# Refining a minibinder against an SbtR-like regulator domain

The target is the transcriptional regulator SbtR-like C-terminal domain-containing protein from Ktedonobacteria.

Target sequence: MANGTLYRHFSTREELILELYCHDVQRHADTVDQLLQEMEPLAALRVWIEQLAVYARMKHGLGEALTKAAESNVVQRTYQPVILALSCLLKKAEEAGQIRSNIIPDDVLLVAGALWRVPQDQAGLKQAERLLDLILRGLR

Starting binder sequence: SFDDLDKADQAFYRRNRKKIEELYGILVRQNPGAENEDQAIDAAYDFSKYLAREYPELSAKEIKRFIVIFAVLFLAALANR

The two are predicted to dock like this:
């Protein structure tokens, strides 16, 4: 009886917050197939990264968690759905001839971290737009 | 709302709709004063202890899954007010 209590529910508030981050990440990863049905792969990649950056800026803890996971690979559950979705988009864009081969998805995600580390004002949003354009041009 | 859930949790919701709506209703009724994200997260966290105590037939995995779904729904409801 007592043995199961620690494993029947969340031990801490932070554990619940982590599960919410994992849920948000998976929900975003789930959008890839619909985007690919609606547009060309490189356009889908741009939209997908833009939306990820919006979520990461709105949820400060999420942006920090994604950056930390990319740098250290410590939290596989929050990282894996994002990197798998990004890998899918990059592969589709490569197959369509829209980007060069041998792009490493982890590098792209690490650089994309800059998009949610810009200032939270209008100048920061414009900076994020310029940074995304730079990233995508770098994939050609 | 339901659209704020990932695909796996939407499927789980559909399979368990009656139970989820019943339990979520209890969560909401127990927390009429919750107005912000921190309060909604606190409410969901405390509700996990309530479920563990009052619903011993629920496994730890089921409780965690219900609570994540409830937190997502509660946060979405607050954001839309």
């Amino acid at each position: 009886m007592a043995n199961g209590t620690l494993y029947r529910h969340f031990s801490t508030r932070e554990e619940l917050i982590l599960e919410l981050y994992c849920h948000d990440v998976q929900r975003h990863a789930d959008t890839v197939d619909q985007l690919l049905q609606e547009m060309e792969p490189l356009a889908a990649l741009r939209v997908w990264i833009e939306q990820l950056a919006v979520y990461a800026r709105m949820k400060h803890g999420l942006g920090e968690a994604l950056t930390k996971a990319a740098e250290s690979n410590v939290v596989q559950r929050t990282y894996q759905p994002v990197i798998l979705a990004l890998s899918c988009l990059l592969k589709k864009a490569e197959e369509a001839g829209q980007i060069r081969s041998n792009i490493i998805p982890d590098d792209v995600l690490l650089v994309a971290g800059a998009l949610w580390r810009v200032p939270q004002d209008q100048a920061g949003l414009k900076q994020a737009e310029r940074l995304l354009d730079l990233i995508l041009r770098g994939l050609r | 709302s339901f659209d704020d859930l990932d695909k796996a949790d939407q499927a789980f919701y559909r399979r368990n709709r009656k139970k989820i709506e019943e339990l979520y209703g209890i969560l909401v009724r127990q927390n009429p004063g919750a107005e912000n994200e921190d309060q909604a997260i606190d409410a969901a966290y405390d509700f996990s202890k309530y479920l563990a105590r009052e619903y011993p037939e629920l496994s730890a995995k089921e409780i965690k899954r219900f609570i994540v779904i409830f937190a997502v729904l509660f946060l979405a409801a607050l954001a839309n007010r």

Every structure and outcome here reflects a computer model's view of the interface, and none is a laboratory measurement.

## Step 1: Ile41Val + Glu57Asp

Predicted binding affinity following Ile41Val + Glu57Asp turns out about the same, so the starting binder remains the best design so far. In the binder's second helix, Ile41 rests against the target's Arg13, Ile17 and Leu20. Valine, one carbon shorter, reaches only Arg13, which suggests that the other hydrophobic contacts are dispensable here. Binder loop position 57 has no lasting contact with either acid.

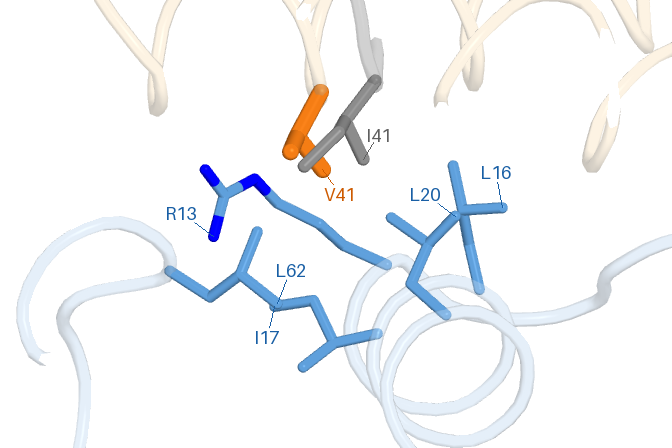
Ile41Val near target Arg13, Ile17 and Leu20, with the old side chain gray, the new one orange and target residues blue. Here and below, any dashes link polar atoms that lie close in one sampled model; the text follows the consensus of the predictions, so the two can differ.

## Step 2: Gln30Glu

If Gln30Glu is made, binding to the target is likely to be comparable. Position 30, in the binder's first helix, stays clear of the target before and after, so the added negative charge has no evident partner to attract or repel. The change is not kept.

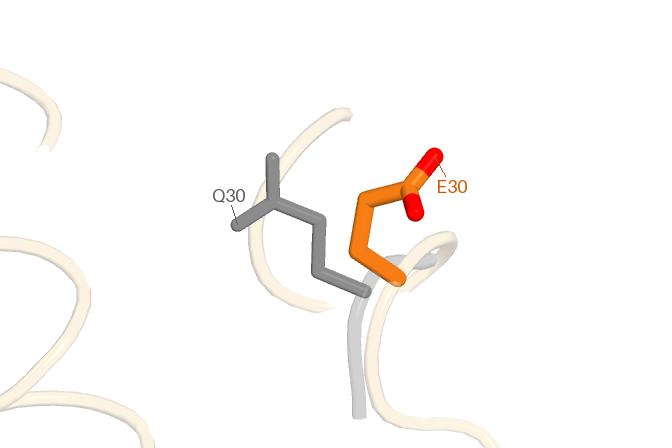
Gln30Glu, with no target residue close enough to be drawn.

## Step 3: Glu37Asp + Asp42Tyr + Lys64Ile

Owing to Glu37Asp + Asp42Tyr + Lys64Ile, the modelled complex weakens sharply, and the binder has no reliable placement. In the starting design, Asp42 in the second helix forms a salt bridge with target Arg13. Lys64 in the third helix forms another with target Glu15 while lying against target His9 and Phe10. Neutral replacements can make neither bridge, a plausible cause, although their shares cannot be separated. Binder Glu37 has no regular contact to lose. The changes are discarded.

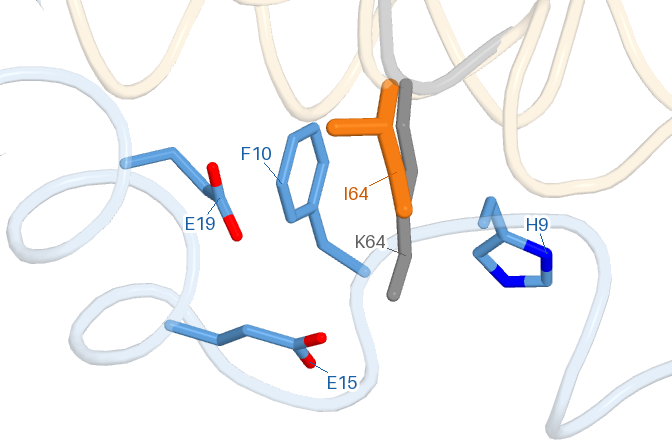
Lys64Ile laid onto the earlier design's pose, near target His9, Phe10, Glu15 and Glu19.

## Step 4: Asp4Trp + Lys64Ile + Val68Tyr

The predicted effect of Asp4Trp + Lys64Ile + Val68Tyr on binding, judged against the best design so far, is a large reduction. Again the model cannot place the binder with confidence. Tryptophan in the binder's opening loop cannot reproduce Asp4's salt bridge with target Arg27, and isoleucine again removes the charge facing target Glu15. Binder Val68 sits against target Glu19 and His23, where a tyrosine ring may be too bulky. Any of these could contribute, and none is kept.

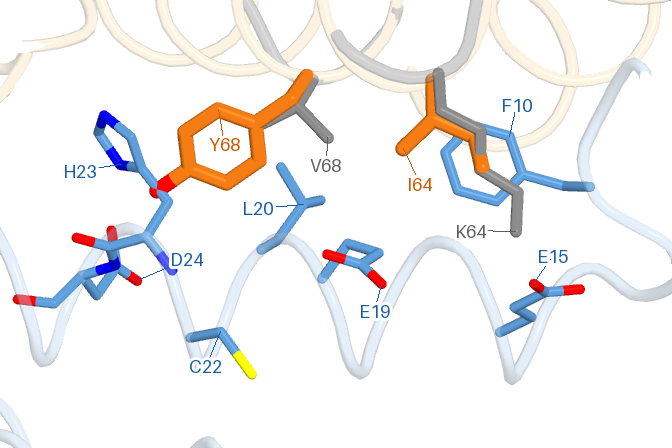
Val68Tyr and Lys64Ile laid onto the earlier design's pose, near target Phe10, Glu15, Glu19 and His23.

## Step 5: Leu27Phe

If the binder undergoes Leu27Phe, its complex with the target is predicted to form more readily, and this becomes the best design so far. Neither residue at this first-helix position holds a contact with the target. Elsewhere, binder Lys49 now leans on target His9. The larger ring may adjust how the binder's helices sit together, but the contacts do not establish the reason.

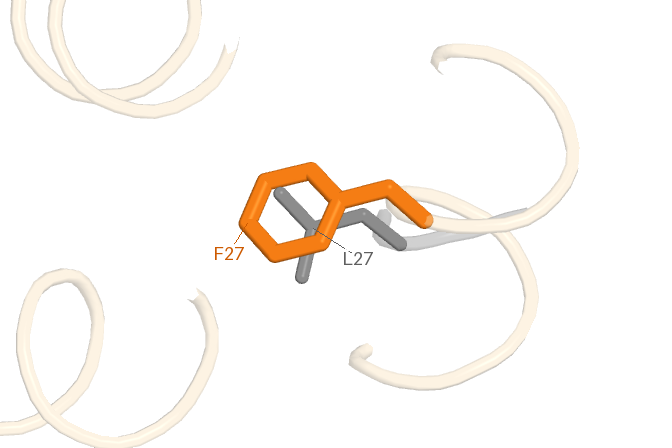
Leu27Phe, with no target residue near enough to appear.

## Step 6: Ala71Phe

In the Ala71Phe variant, predicted recognition of the target is far poorer than in the best design so far. Both side chains at this third-helix position touch target Leu20, but the surrounding contacts rearrange. Binder Ile41 loses target Leu20 and binder Ile67 loses target Leu16, while Tyr45 and Val68 of the binder pick up Leu16 and Leu20, respectively. A hydrophobic ring suits leucine chemically, yet here it seems to disturb a fit that alanine allows. Alanine stays.

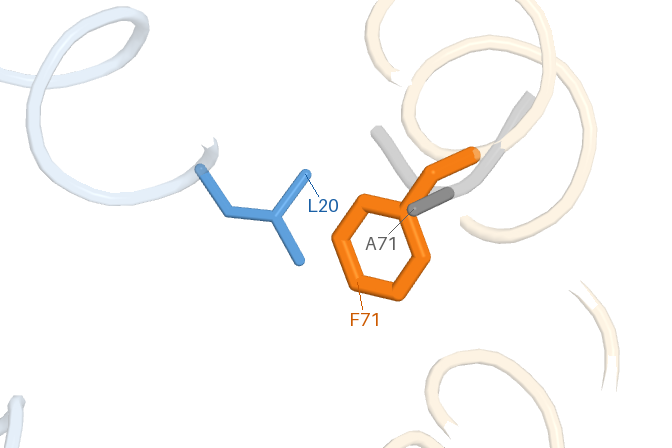
Ala71Phe beside target Leu20.

## Step 7: Asp38Ser + Ile63Gln + Lys64Glu

Computed binding affinity following Asp38Ser + Ile63Gln + Lys64Glu turns out much lower. Binder Ser38 still hydrogen-bonds to target Arg13 but lacks aspartate's salt bridge. Gln63 gives up isoleucine's contact with target Arg8. Glu64 still lies against target His9 and Phe10, but the bridge to target Glu15 is gone and its negative charge sits near target Glu19.

The binder shifts, losing other contacts with target His9 and Leu16. Repulsion from this acidic patch is a reasonable suspect, though it is not tested alone. All three changes are dropped.

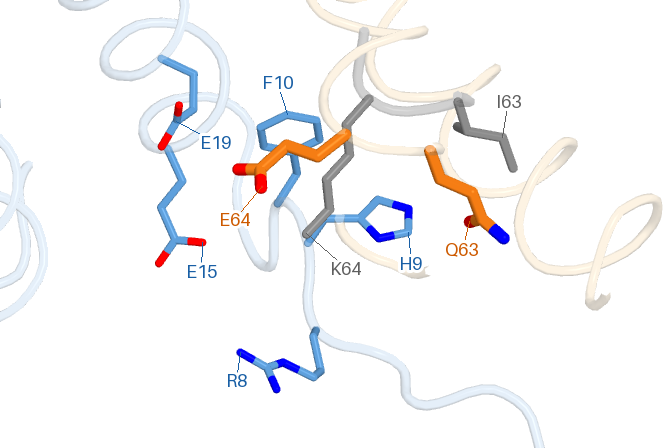
Lys64Glu and Ile63Gln near target Arg8, His9, Phe10, Glu15 and Glu19.

## Step 8: Glu37Asp + Asp38Tyr + Tyr55Gln

If Glu37Asp + Asp38Tyr + Tyr55Gln is made, binding to the target is likely to be far poorer. Binder Asp38 holds target Arg13 through a salt bridge and a backbone hydrogen bond, whereas tyrosine only grazes it. In a binder loop, Gln55 loses the backbone hydrogen bond that Tyr55 makes to target Arg8, and Asp37 loses a faint brush with target Lys59. Loosening the hold on both arginines could explain the result. The variant is set aside.

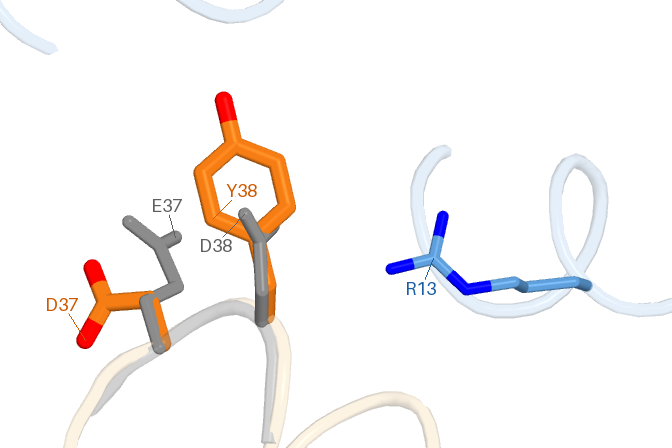
Asp38Tyr and Glu37Asp near target Arg13, with the old binder laid onto the new pose.

## Step 9: Val72Ile

Owing to Val72Ile, the predicted complex weakens. Val72 in the binder's third helix touches target His23, and isoleucine reaches target Leu20 as well. Binder Leu5 and Asp9 also engage that histidine, while binder Lys49 lets go of target His9. The contacts do not clearly explain the decline, but they show that additional packing need not improve a prediction. Valine is retained.

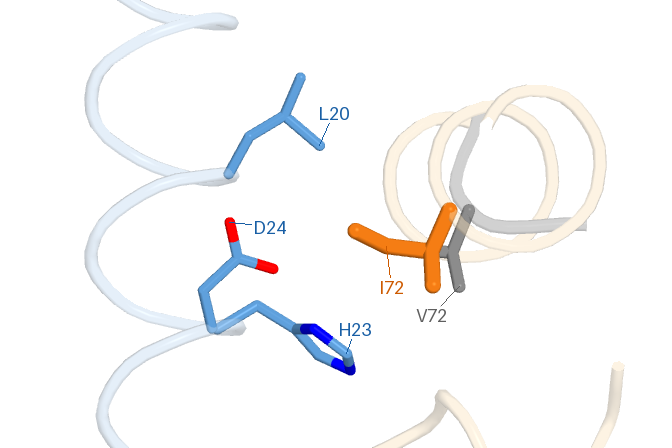
Val72Ile near target Leu20, His23 and Asp24.

## Step 10: Leu5Asn + Asp9Ala + Ile67Lys

The computed effect of Leu5Asn + Asp9Ala + Ile67Lys on binding is a large reduction, with no dependable pose. In the best design so far, binder Leu5 and Asp9 only skim the target around His23, whereas binder Ile67 nestles against target Phe10 and Leu16. Burying a charged lysine between those nonpolar groups would be costly, making it the likeliest culprit, though not an isolated one. Nothing carries forward.

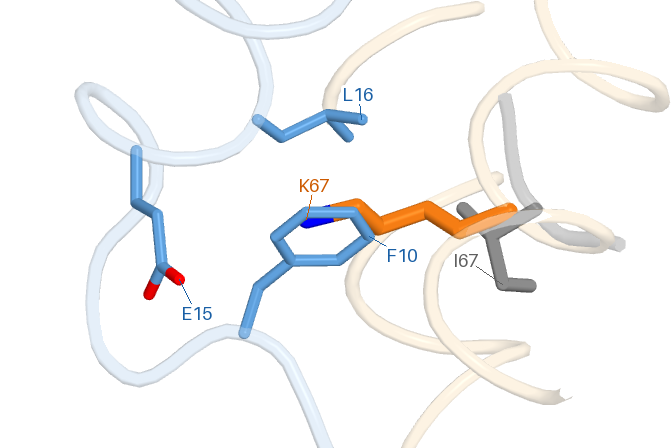
Ile67Lys laid onto the earlier design's pose, near target Phe10, Glu15 and Leu16.

## Step 11: Asp9His + Asp46Glu

If the binder undergoes Asp9His + Asp46Glu, its complex is expected to form more readily, and both changes join the best design so far. At position 9 of the binder's first helix, aspartate's glancing touch on target His23 becomes firmer packing by a histidine ring. Position 46 in the second helix stays off the target.

Binder Ser48 gains contact with target Phe10, and binder Asp6 no longer sits close to the like-charged target Asp30. Meanwhile, binder Asp4 loses its backbone hydrogen bond to target Arg27, and binder Ile41 leaves target Leu20. The histidine contact is an appealing explanation, but the credit belongs to the pair.

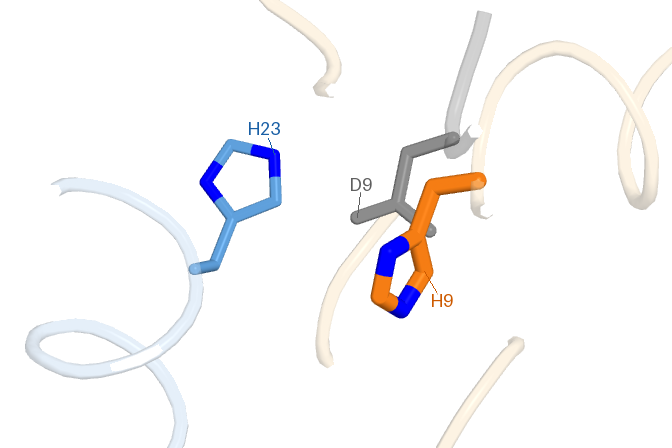
Asp9His beside target His23.

## Step 12: Leu5Tyr + Tyr45Thr + Ala71Trp

In the Leu5Tyr + Tyr45Thr + Ala71Trp variant, modelled recognition of the target is poorer than in the best design so far. Binder Tyr45 spans target Phe10, Ser11, Thr12 and Arg13 and hydrogen-bonds to the Ser11 backbone. The shorter threonine loses Ser11 altogether. Binder Tyr5 settles against target His23, and Trp71 reaches past target Leu20 to Tyr21.

The binder's second helix gains contacts along target Arg8 to Phe10, but its opening loop loses some with target Gln26 and Arg27. The gains apparently fail to offset the losses, and the changes are not adopted.

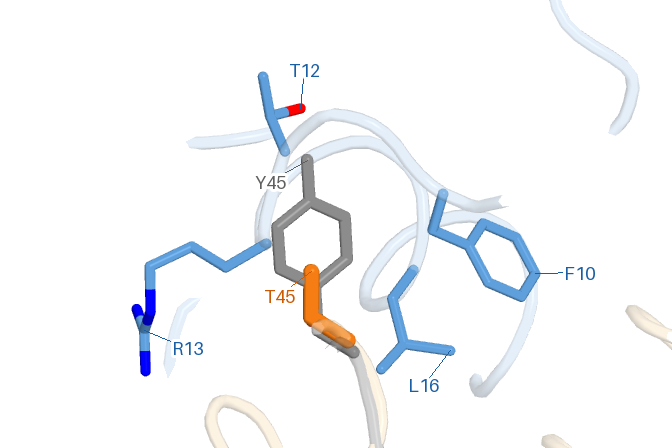
Tyr45Thr near target Phe10, Thr12, Arg13 and Leu16, with the old binder laid onto the new pose.

## Step 13: Leu5Arg

Predicted binding affinity following Leu5Arg turns out much lower. Leucine in the binder's opening loop lightly touches target His23 and Arg27, while arginine only brushes target Gln26. The pose moves: binder Phe2 finds target Gln26 and Pro81, but binder Asp3 loses its backbone hydrogen bond to target Arg27. Binder Asp6 leaves target His23 and again approaches target Asp30. A positive charge so near the target's Arg27 may unsettle the loop. Leucine stays.

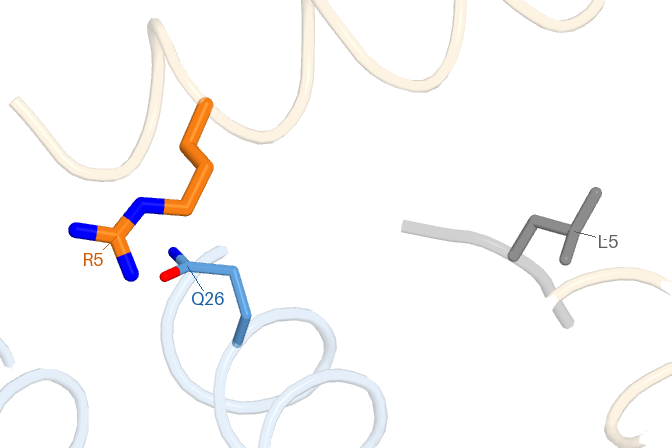
Leu5Arg near target Gln26, with the old binder laid onto the new pose.

## Step 14: Ser59Asp

If Ser59Asp is made, binding is likely to be comparable. This position lies in the loop before the binder's third helix, and neither side chain stays in touch with the target, which fits the lack of effect. The best design so far is unchanged.

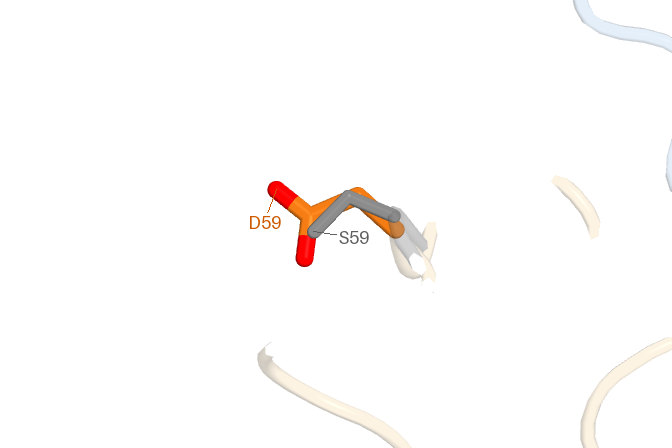
Ser59Asp, with no target residue within drawing range.

## Step 15: Asp6Ser + Ile26Glu + Leu75Lys

Owing to Asp6Ser + Ile26Glu + Leu75Lys, the modelled complex strengthens, giving a new best design so far. Binder Ser6 no longer packs against target His23 but keeps its backbone hydrogen bond there, along with contacts to target Gln26 and Arg27. It also removes a negative charge from the neighborhood of target Asp30. Lys75 in the third helix just reaches target Asp24, which leucine does not, though no salt bridge appears. Binder position 26 remains out of contact.

Binder Ile41 regains target Leu20, Lys49 touches target His9, and Ser48 trades packing against target Phe10 for a hydrogen bond to its backbone. Better charge matching may help, but no single change can be credited.

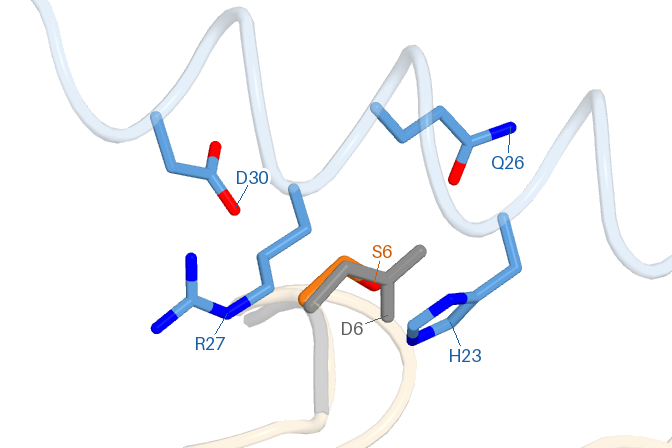
Asp6Ser near target His23, Gln26, Arg27 and Asp30.

## Step 16: Ser6Ala + Ile63Phe + Val68Gln

The expected effect of Ser6Ala + Ile63Phe + Val68Gln on binding is a large reduction, and the binder's position becomes uncertain. Alanine removes a hydroxyl beside target Gln26 and Arg27, and phenylalanine adds bulk where binder Ile63 meets target Arg8. Glutamine puts a longer, polar side chain where binder Val68 fits against target Glu19 and His23. As in step 4, that site may prefer something compact, but the companion changes leave this open. None is retained.

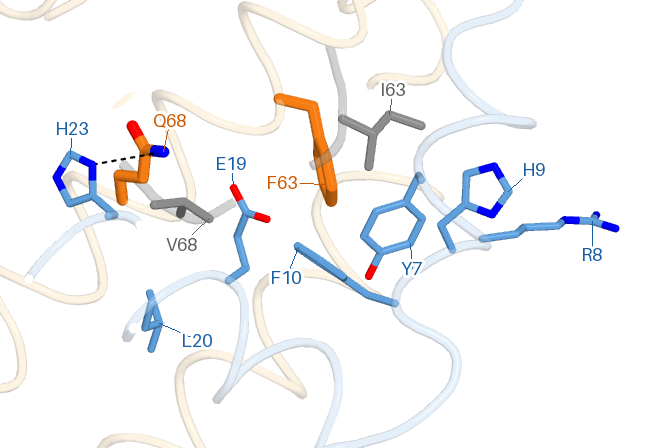
Val68Gln and Ile63Phe near target Arg8, His9, Glu19 and His23.

## Step 17: Ser6Tyr + Ser48Arg + Ala71Arg

If the binder undergoes Ser6Tyr + Ser48Arg + Ala71Arg, its complex is predicted to form far less readily, and no trustworthy pose emerges. Each change enlarges a small binder residue at the interface: Ser6 against target Gln26 and Arg27, Ser48 against target His9 and Phe10, and Ala71 against target Leu20. Crowding is a plausible cause, as is a charge beside that nonpolar leucine. The variant is discarded.

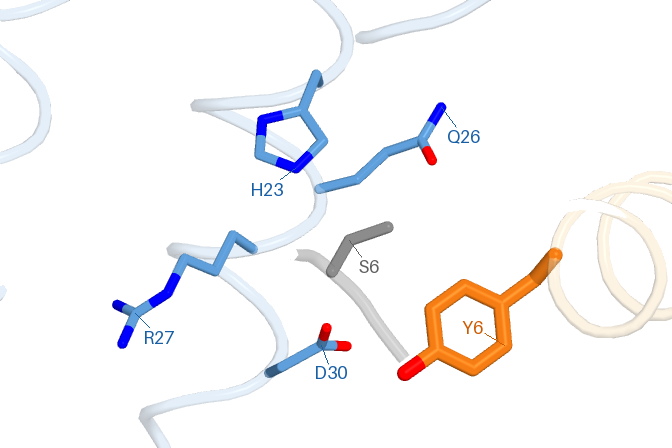
Ser6Tyr laid onto the earlier design's pose, near target His23, Gln26, Arg27 and Asp30.

## The resulting design

The overall best design comes from step 15 and carries Asp6Ser + Asp9His + Ile26Glu + Leu27Phe + Asp46Glu + Leu75Lys. Its predicted binding is far better than the starting binder's, and its interface is modelled with confidence.

Final binder sequence: SFDDLSKAHQAFYRRNRKKIEELYGEFVRQNPGAENEDQAIDAAYEFSKYLAREYPELSAKEIKRFIVIFAVLFKAALANR

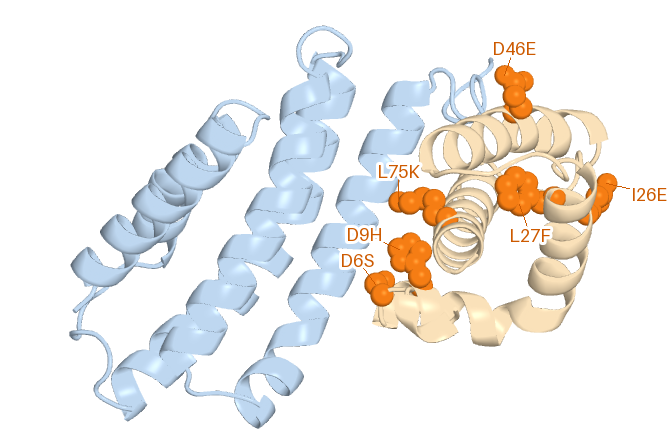
The whole final complex, with the target pale blue, the binder pale orange and side chains that differ from the start as orange spheres.

## What this target wants from a binder

The predictions favor opposite charges at two anchors: binder Asp38 and Asp42 against target Arg13, and binder Lys64 against target Glu15. Every variant that replaces one of them fares much worse, although always alongside other changes.

They also favor closely fitted, nonpolar side chains along the binder's third helix: Ile63 on target Arg8, Ile67 on target Phe10 and Leu16, Val68 and Val72 on target His23, and Ala71 on target Leu20. Along the target's loop from Arg8 to Thr12, the favored design offers the broad ring of Tyr45, a small Ser48 and backbone hydrogen bonds. Around target His23 and Arg27, it keeps binder Leu5 and adds a small, neutral Ser6 and a histidine at position 9. Binder Phe27 helps the prediction without touching the target.

The clearest things to avoid, each modelled as a lone change, are phenylalanine at binder position 71, isoleucine at 72 and arginine at 5. Combined changes also argue, less firmly, against a charge at binder position 67, an acid at 64 and large side chains at 6, 48 and 68.